The target was an HTH LytTR-type domain-containing protein from Eubacteriales.

Target sequence: MYIMSEDYLWMKVSLKDIYYFETIKSSHYCKVVHKEGTGKIHADVKPLYEKVAPYFFQTKSSTLANLDLVRKVDTRNRILYFEENIFCTYAQRLGRELKEKLELYNYRSYRKKANE

Starting minibinder sequence: MEEITEEEVQAMIEEMEENPEEMERELEGMSDERLDGILYKMSSYANFIDVSSLGMDPELAEELIFRLMQAIGRVYKRRKEERN

Predicted complex (target, then binder):
């Protein structure tokens, strides 16, 4: 996907390198948090979700998360951790579905990498 | 926000191929509002719209759209630096 960095550089970022998208209030931009930093994409969340499914899941109304990159889940506080300092939250109503998807697609893959 | 016609999009993409330096000079003369409108349209083609509707090779169209977005980014960066 094509993303503008905070330095006004447009770059092509692979979906596999994106942790999550989050709406920027009262705008037609979404924040994009990825492996190289943070940027934004000129898009509304609904068309964005339709483009990036099934790899990204809407964890709440404002957020699309790449479940393949989740390393840890804090179910008490409803936090998805991608890295120690990179995380997003999920809505309580989606917790069961997210856990099921994580176990089917990503948890086995994630555990294999984490055993290094 | 000003809407950019498909004819204007095609003309900008063609100029970006033929004379990228002149295209960037033209962009430097545009308002921030005009640039944001162009950028919105280019981002739509880059991420959501099938570029085959532009009547050119899709890989070439994608590359030129990306270069145009990069040129707009350079203009924004220069304007930010001039304010500081």
């Amino acid at each position: 996907m094509y993303i503008m960095s905070e330095d006004y550089l447009w770059m092509k970022v692979s979906l596999k390198d994106i942790y999550y998208f989050e709406t920027i209030k009262s705008s037609h931009y979404c924040k994009v948090v990825h492996k190289e930093g943070t940027g934004k994409i000129h898009a509304d969340v609904k068309p964005l979700y339709e483009k990036v499914a099934p790899y990204f899941f809407q964890t709440k109304s404002s957020t699309l998360a790449n479940l393949d990159l989740v390393r840890k889940v804090d179910t008490r506080n409803r936090i998805l951790y991608f890295e120690e300092n990179i995380f997003c939250t999920y809505a309580q109503r989606l917790g069961r579905e997210l856990k099921e998807k994580l176990e089917l697609y990503n948890y086995r893959s994630y555990r294999k990498k984490a055993n290094e | 926000m000003e809407e950019i016609t498909e004819e204007e999009v095609q003309a900008m993409i063609e100029e970006m191929e033929e004379n990228p330096e002149e295209m960037e000079r033209e962009l430097e003369g545009m308002s921030d509002e005009r640039l944001d409108g162009i950028l919105y349209k280019m981002s739509s083609y880059a991420n959501f719209i099938d570029v085959s509707s532009l009547g050119m090779d899709p890989e070439l169209a994608e590359e030129l759209i990306f270069r145009l977005m990069q040129a707009i980014g350079r203009v924004y960066k220069r304007r930010k630096e001039e304010r500081n």

All structures and binding outcomes here were computed predictions, and none was measured in an experiment.

## Variant 1: N47D/Y76I

The first variant, N47D/Y76I, reduced predicted binding. In the starting binder, N47 on helix 3 lay against target M1 and Y2 and hydrogen-bonded to the Y2 backbone, while Y76 on helix 4 rested on target Y8. The variant could not be placed reliably on the target. Aspartate adds a charge and lacks asparagine's hydrogen-bond donor, which may have mattered, but either substitution could have been responsible. The starting sequence remained the working design.

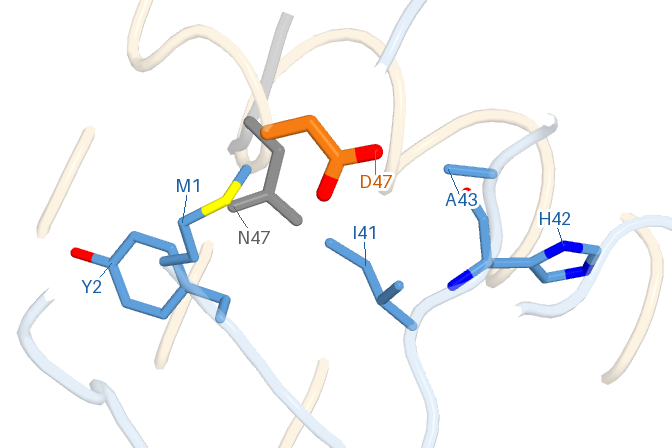
N47D laid onto the earlier design's pose, with the old side chain in gray, the new one in orange, and target M1, Y2, I41, H42 and A43 in blue. Dashes in these pictures mark polar contacts in a single prediction; the text counts only contacts that most of the models share.

## Variant 2: L39V

With L39V, predicted affinity increased greatly. Leucine at this helix 3 position had touched target W10, whereas valine sat against target H42. Elsewhere, the binder's own M1 reached H42, its N47 backbone hydrogen-bonded to target K51, and its Q70 bonded to the W10 backbone. Why would a smaller side chain help? Perhaps it let the helices settle more closely onto the target's strands. L39V was carried forward.

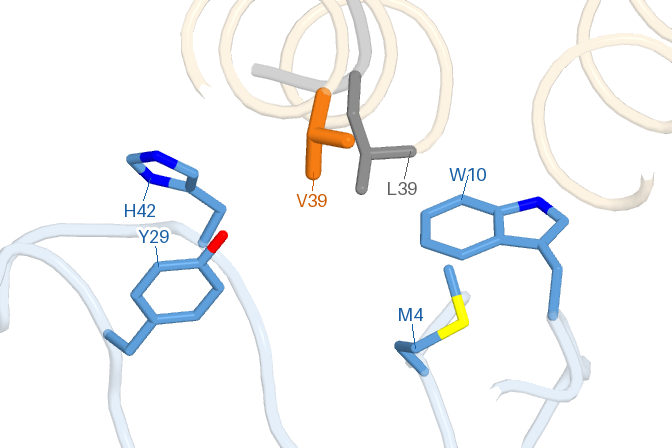
L39V, shown with target M4, W10, Y29 and H42.

## Variant 3: E26Q/A46L

E26Q/A46L scored below the working design. Binder position 26, on helix 2, had no lasting contact with the target in either form, and position 46, on helix 3, touched target Y2 in both. Binder V39 and the M69 backbone gained contacts with target W10, and binder E62 gained packing against Y2. However, binder M1 left target H42, and the bond to target K51 disappeared. This mixed exchange did not clearly explain the result, and the pair was dropped.

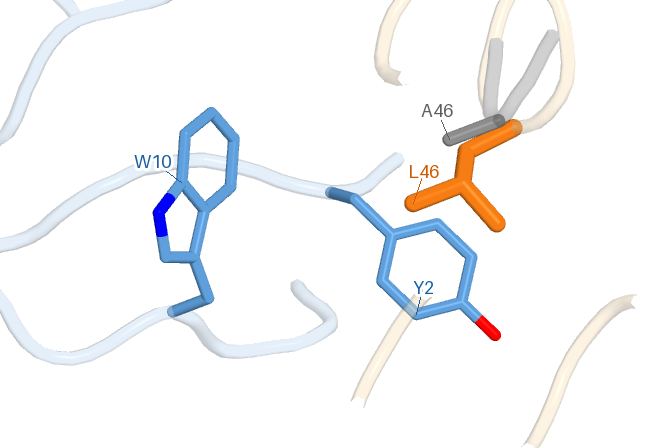
A46L beside target Y2 and W10.

## Variant 4: K77Y

K77Y left predicted binding essentially unchanged. Lysine and tyrosine at this helix 4 position both leaned on target Y8, so an aromatic ring apparently offered little beyond lysine's long hydrocarbon stem. Binder M1 again lost touch with target H42, which suggested that this contact mattered little. The working design kept K77.

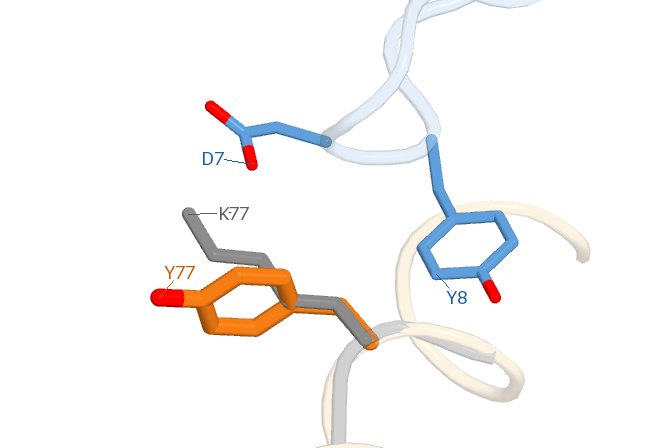
K77Y with target D7 and Y8.

## Variant 5: A46L/M69L

Next came A46L/M69L, which was predicted to strengthen binding. Binder L46 still met target Y2, and L69, on helix 4, kept methionine's packing against target W10 while adding a hydrogen bond from its own backbone. Binder V39 and S43 also closed in on W10, and binder N47 reached target I41 while giving up its bond to target K51.

Leucine is less flexible than methionine and may have made a better seat for the tryptophan ring. Still, A46L had now appeared in both a loss and a gain, and neither leucine was tried alone. Both entered the working design.

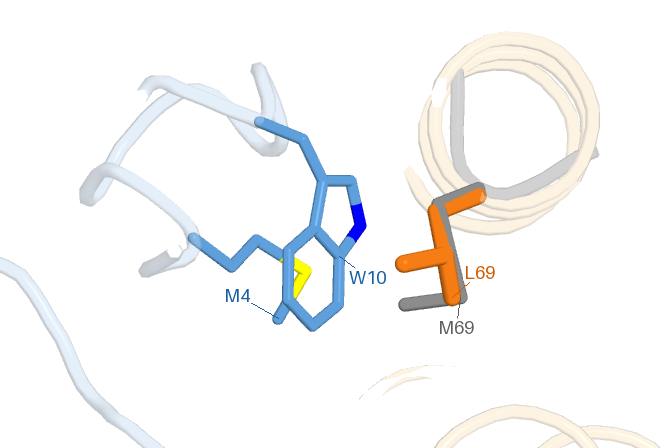
M69L near target M4 and W10.

## Variant 6: Q70F/K80I

Predicted affinity decreased sharply with Q70F/K80I, both on helix 4. Binder Q70 had lain against target W10 and hydrogen-bonded to its backbone. Phenylalanine, whose side chain cannot make that bond, touched target L9 instead. Binder position 80 stayed on target Y8. Leaving a strand's backbone without its polar partner was a plausible cause, although removing the lysine's charge could also have contributed. Neither substitution was kept.

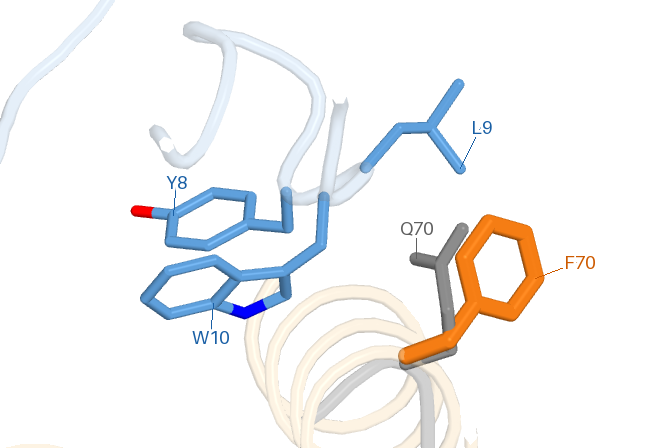
Q70F alongside target Y8, L9 and W10.

## Variant 7: L46F/F66Y

L46F/F66Y was expected to be a much weaker binder than the working design. Both positions kept their partners: F46 touched target Y2, and Y66, on helix 4, touched target Y2 and W10. It was their binder neighbours, N47 and E62, that lost packing against Y2. Both substitutions added bulk, so they may have crowded a site that was already well filled. L46 and F66 stayed.

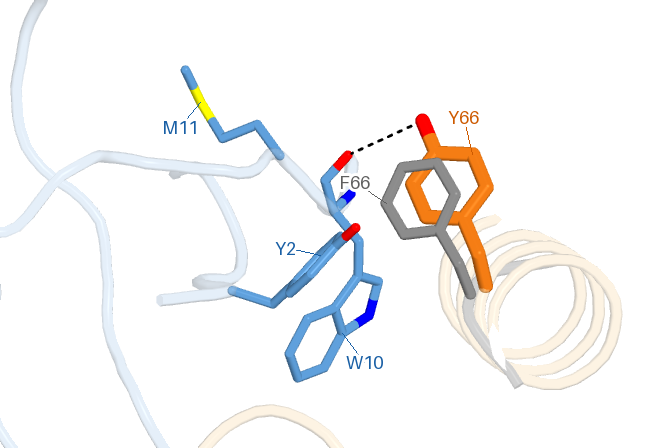
F66Y with target Y2, W10 and M11.

## Variant 8: Y40N/E62Q

Y40N/E62Q was predicted to weaken binding. On helix 3, asparagine preserved tyrosine's contact with target H42 and even added a hydrogen bond, but binder D36 and V39 both lost their hold on that histidine. On helix 4, E62 had packed against and hydrogen-bonded to target Y2, and had formed a salt bridge with target K12. Neutral glutamine made no persistent contact at all. The new bond seemed too little to repay these losses, and the pair was set aside.

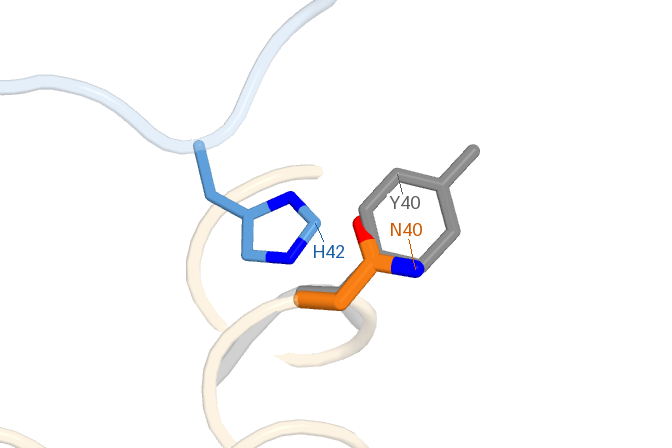
Y40N next to target H42.

## Variant 9: N47W/L69W

N47W/L69W scored far below the working design. Binder N47 had fitted among target M1, Y2 and I41, bonding to the Y2 backbone, and binder L69 had sat against target W10. With the tryptophans in place, no trustworthy arrangement of the complex emerged, so there were no new contacts to read. One or both rings were probably too large for these sites. The working design stood.

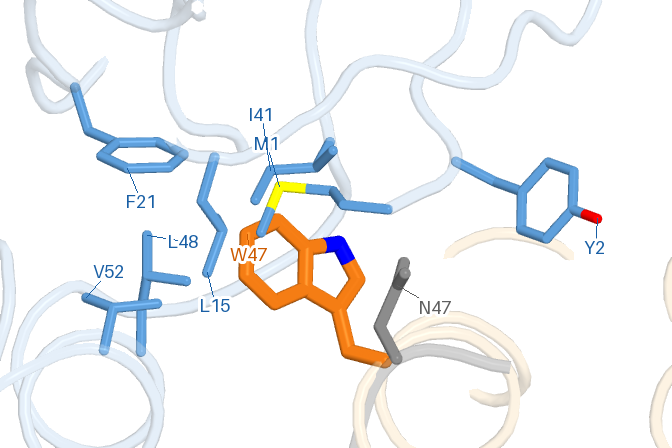
N47W among target residues including M1, Y2, I41 and L48.

## Variant 10: E14K/Y76M

Predicted binding was improved by E14K/Y76M. Binder position 14, on helix 1, had no stable target contact before or after. At position 76, tyrosine had touched target M4 and Y8, while methionine touched only Y8, so the contacts did not explain the gain. A flexible side chain may have suited Y8, or the charge reversal may have acted from a distance. Both substitutions were carried forward.

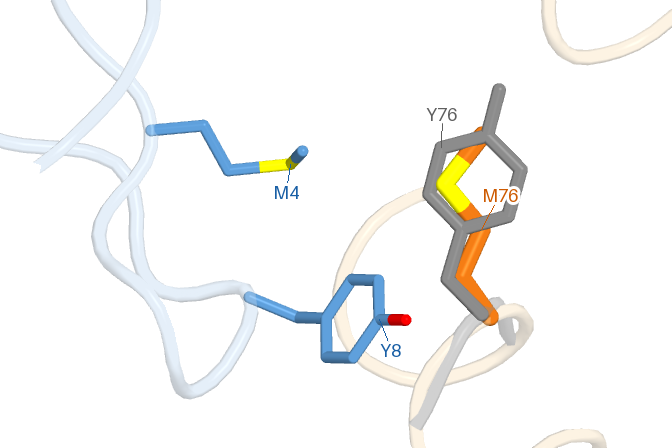
Y76M beside target M4 and Y8.

## Variant 11: E17N/V39T

With E17N/V39T, predicted affinity decreased. Position 17, on binder helix 1, did not steadily engage the target in either form. Binder V39 had by now bridged target W10 and H42, and threonine held only W10. Binder N47 also slipped off target M1. Threonine has nearly valine's shape but trades a methyl for a hydroxyl, which hinted that this spot preferred a nonpolar group. The pair was not retained.

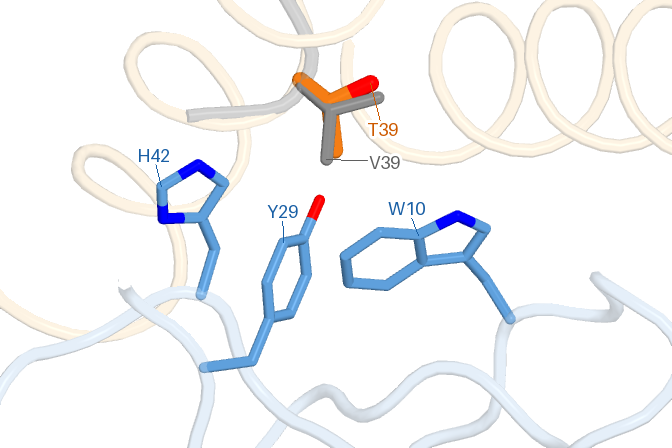
V39T with target W10, Y29 and H42.

## Variant 12: V39T/Y40R

V39T/Y40R was expected to be a weaker binder. Its T39 again touched target W10 without H42, while R40 stayed against that histidine. Binder D36 lost its hydrogen bond to H42, and binder Q70 lost both its bond and its packing with W10. The disturbance thus reached from helix 3 to helix 4, though this variant could not separate the two substitutions. Neither was adopted.

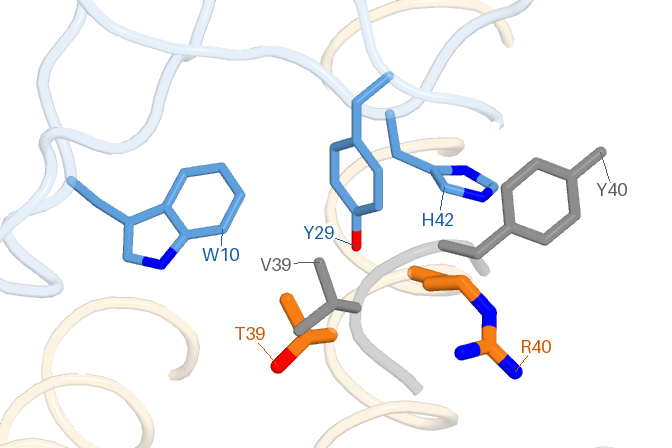
V39T/Y40R, shown with target W10, Y29 and H42.

## Variant 13: Y40R

On its own, Y40R reduced predicted binding. Arginine still lay against target H42, but binder D36 and V39 lost their contacts with it, and binder Q70 lost its bond to the backbone of target W10. Simply touching the histidine was evidently not enough. Tyrosine's rigid ring may have held this region in register in a way that a flexible, charged chain could not. Y40 stayed.

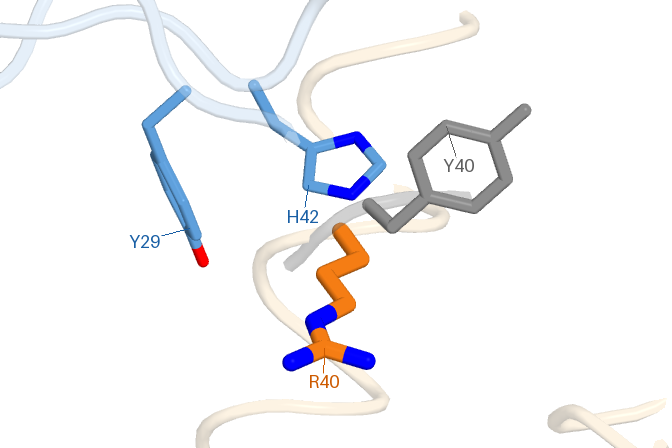
Y40R near target Y29 and H42.

## Variant 14: E15L/Y40R

E15L/Y40R scored below the working design. Neither glutamate nor leucine at position 15, on binder helix 1, made lasting contact with the target. Binder D36, V39 and Q70 lost the same interactions as with Y40R alone, so the arginine was the likely cause, with no evident rescue by the leucine. The pair was dropped.

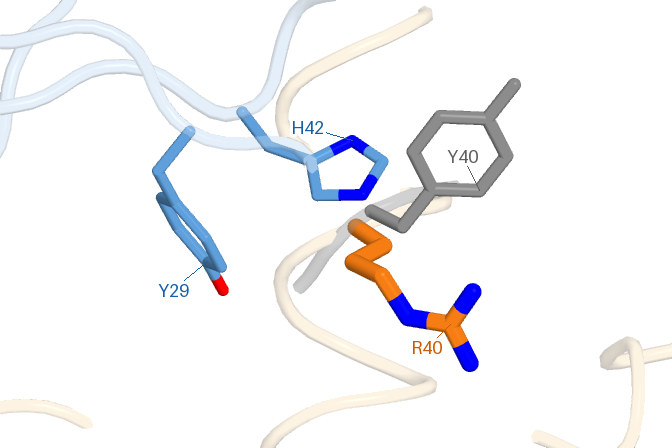
Y40R in this variant, with target Y29 and H42.

## Variant 15: R34E

After R34E, predicted binding was about the same. Although this position lay on binder helix 3, neither side chain engaged the target consistently, which was probably why even a charge reversal was tolerated. The working design kept R34.

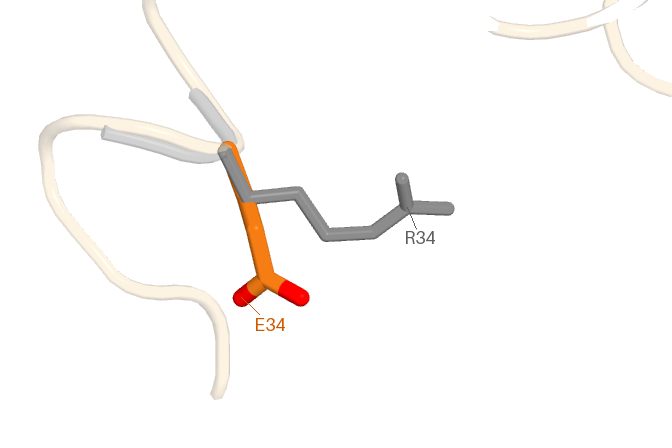
R34E, with no target residue near enough to be drawn.

## Variant 16: L46D/N47F

L46D/N47F was predicted to weaken binding severely. Binder L46 and N47 had both packed against target Y2, with N47 also bonding to its backbone, and the variant had no dependable placement on the target. Aspartate put a charge where a nonpolar side chain had met the ring, and phenylalanine replaced a hydrogen-bonding amide with bulk. Either could have disrupted the site, and neither was kept.

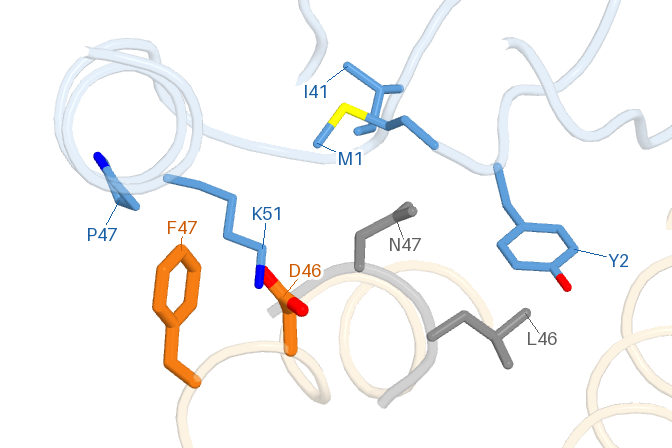
L46D/N47F laid onto the earlier design's pose, with target M1, Y2, I41, P47 and K51.

## What the predictions favored

The best design combined E14K/L39V/A46L/M69L/Y76M. It had a confidently predicted interface and was expected to be a far stronger binder than the starting design.

Final sequence: MEEITEEEVQAMIKEMEENPEEMERELEGMSDERLDGIVYKMSSYLNFIDVSSLGMDPELAEELIFRLLQAIGRVMKRRKEERN

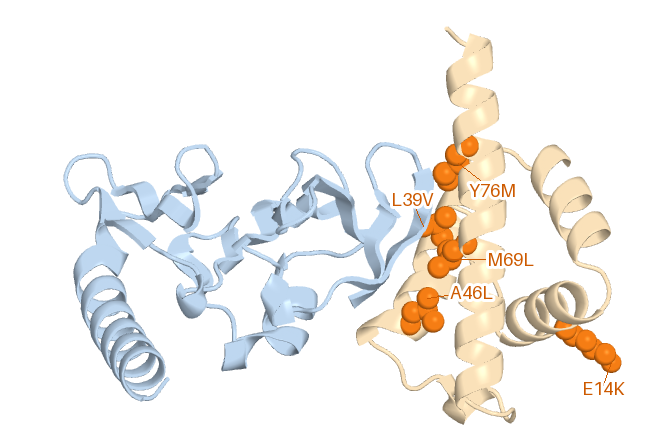
The whole final complex, with the target in pale blue, the binder in pale orange, and side chains that differ from the start as orange spheres.

So what did this target want? The predictions favored binder helices 3 and 4 lying across the rings of target Y2, W10, H42 and Y8. At the center, they preferred nonpolar side chains of modest size: valine at binder position 39, the only improvement traced to a single substitution, and the leucine pair at 46 and 69. Binder F66 spanned target Y2 and W10, binder S43 flanked W10, and binder Y40 set an aromatic ring against H42. Binder F48, never varied, covered target I41, A43, L48 and K51.

Around that packing, the favored design kept polar side chains with specific partners. The amides of binder N47 and Q70 bonded to the backbones of target Y2 and W10, respectively. Among the binder's acids, D36 bonded to target Y29 and H42, and E62 to target Y2. Binder M76, K77 and K80 offered long side chains to target Y8, and position 77 also accepted tyrosine.

The predictions disfavored arginine at binder position 40. They also went against variants that replaced N47, E62 or Q70, made positions 39 or 46 polar, or enlarged L46, F66 or L69, although those lessons all came from paired substitutions. Overall, they favored a snug fit around the target's rings that left the neighbouring hydrogen bonds intact.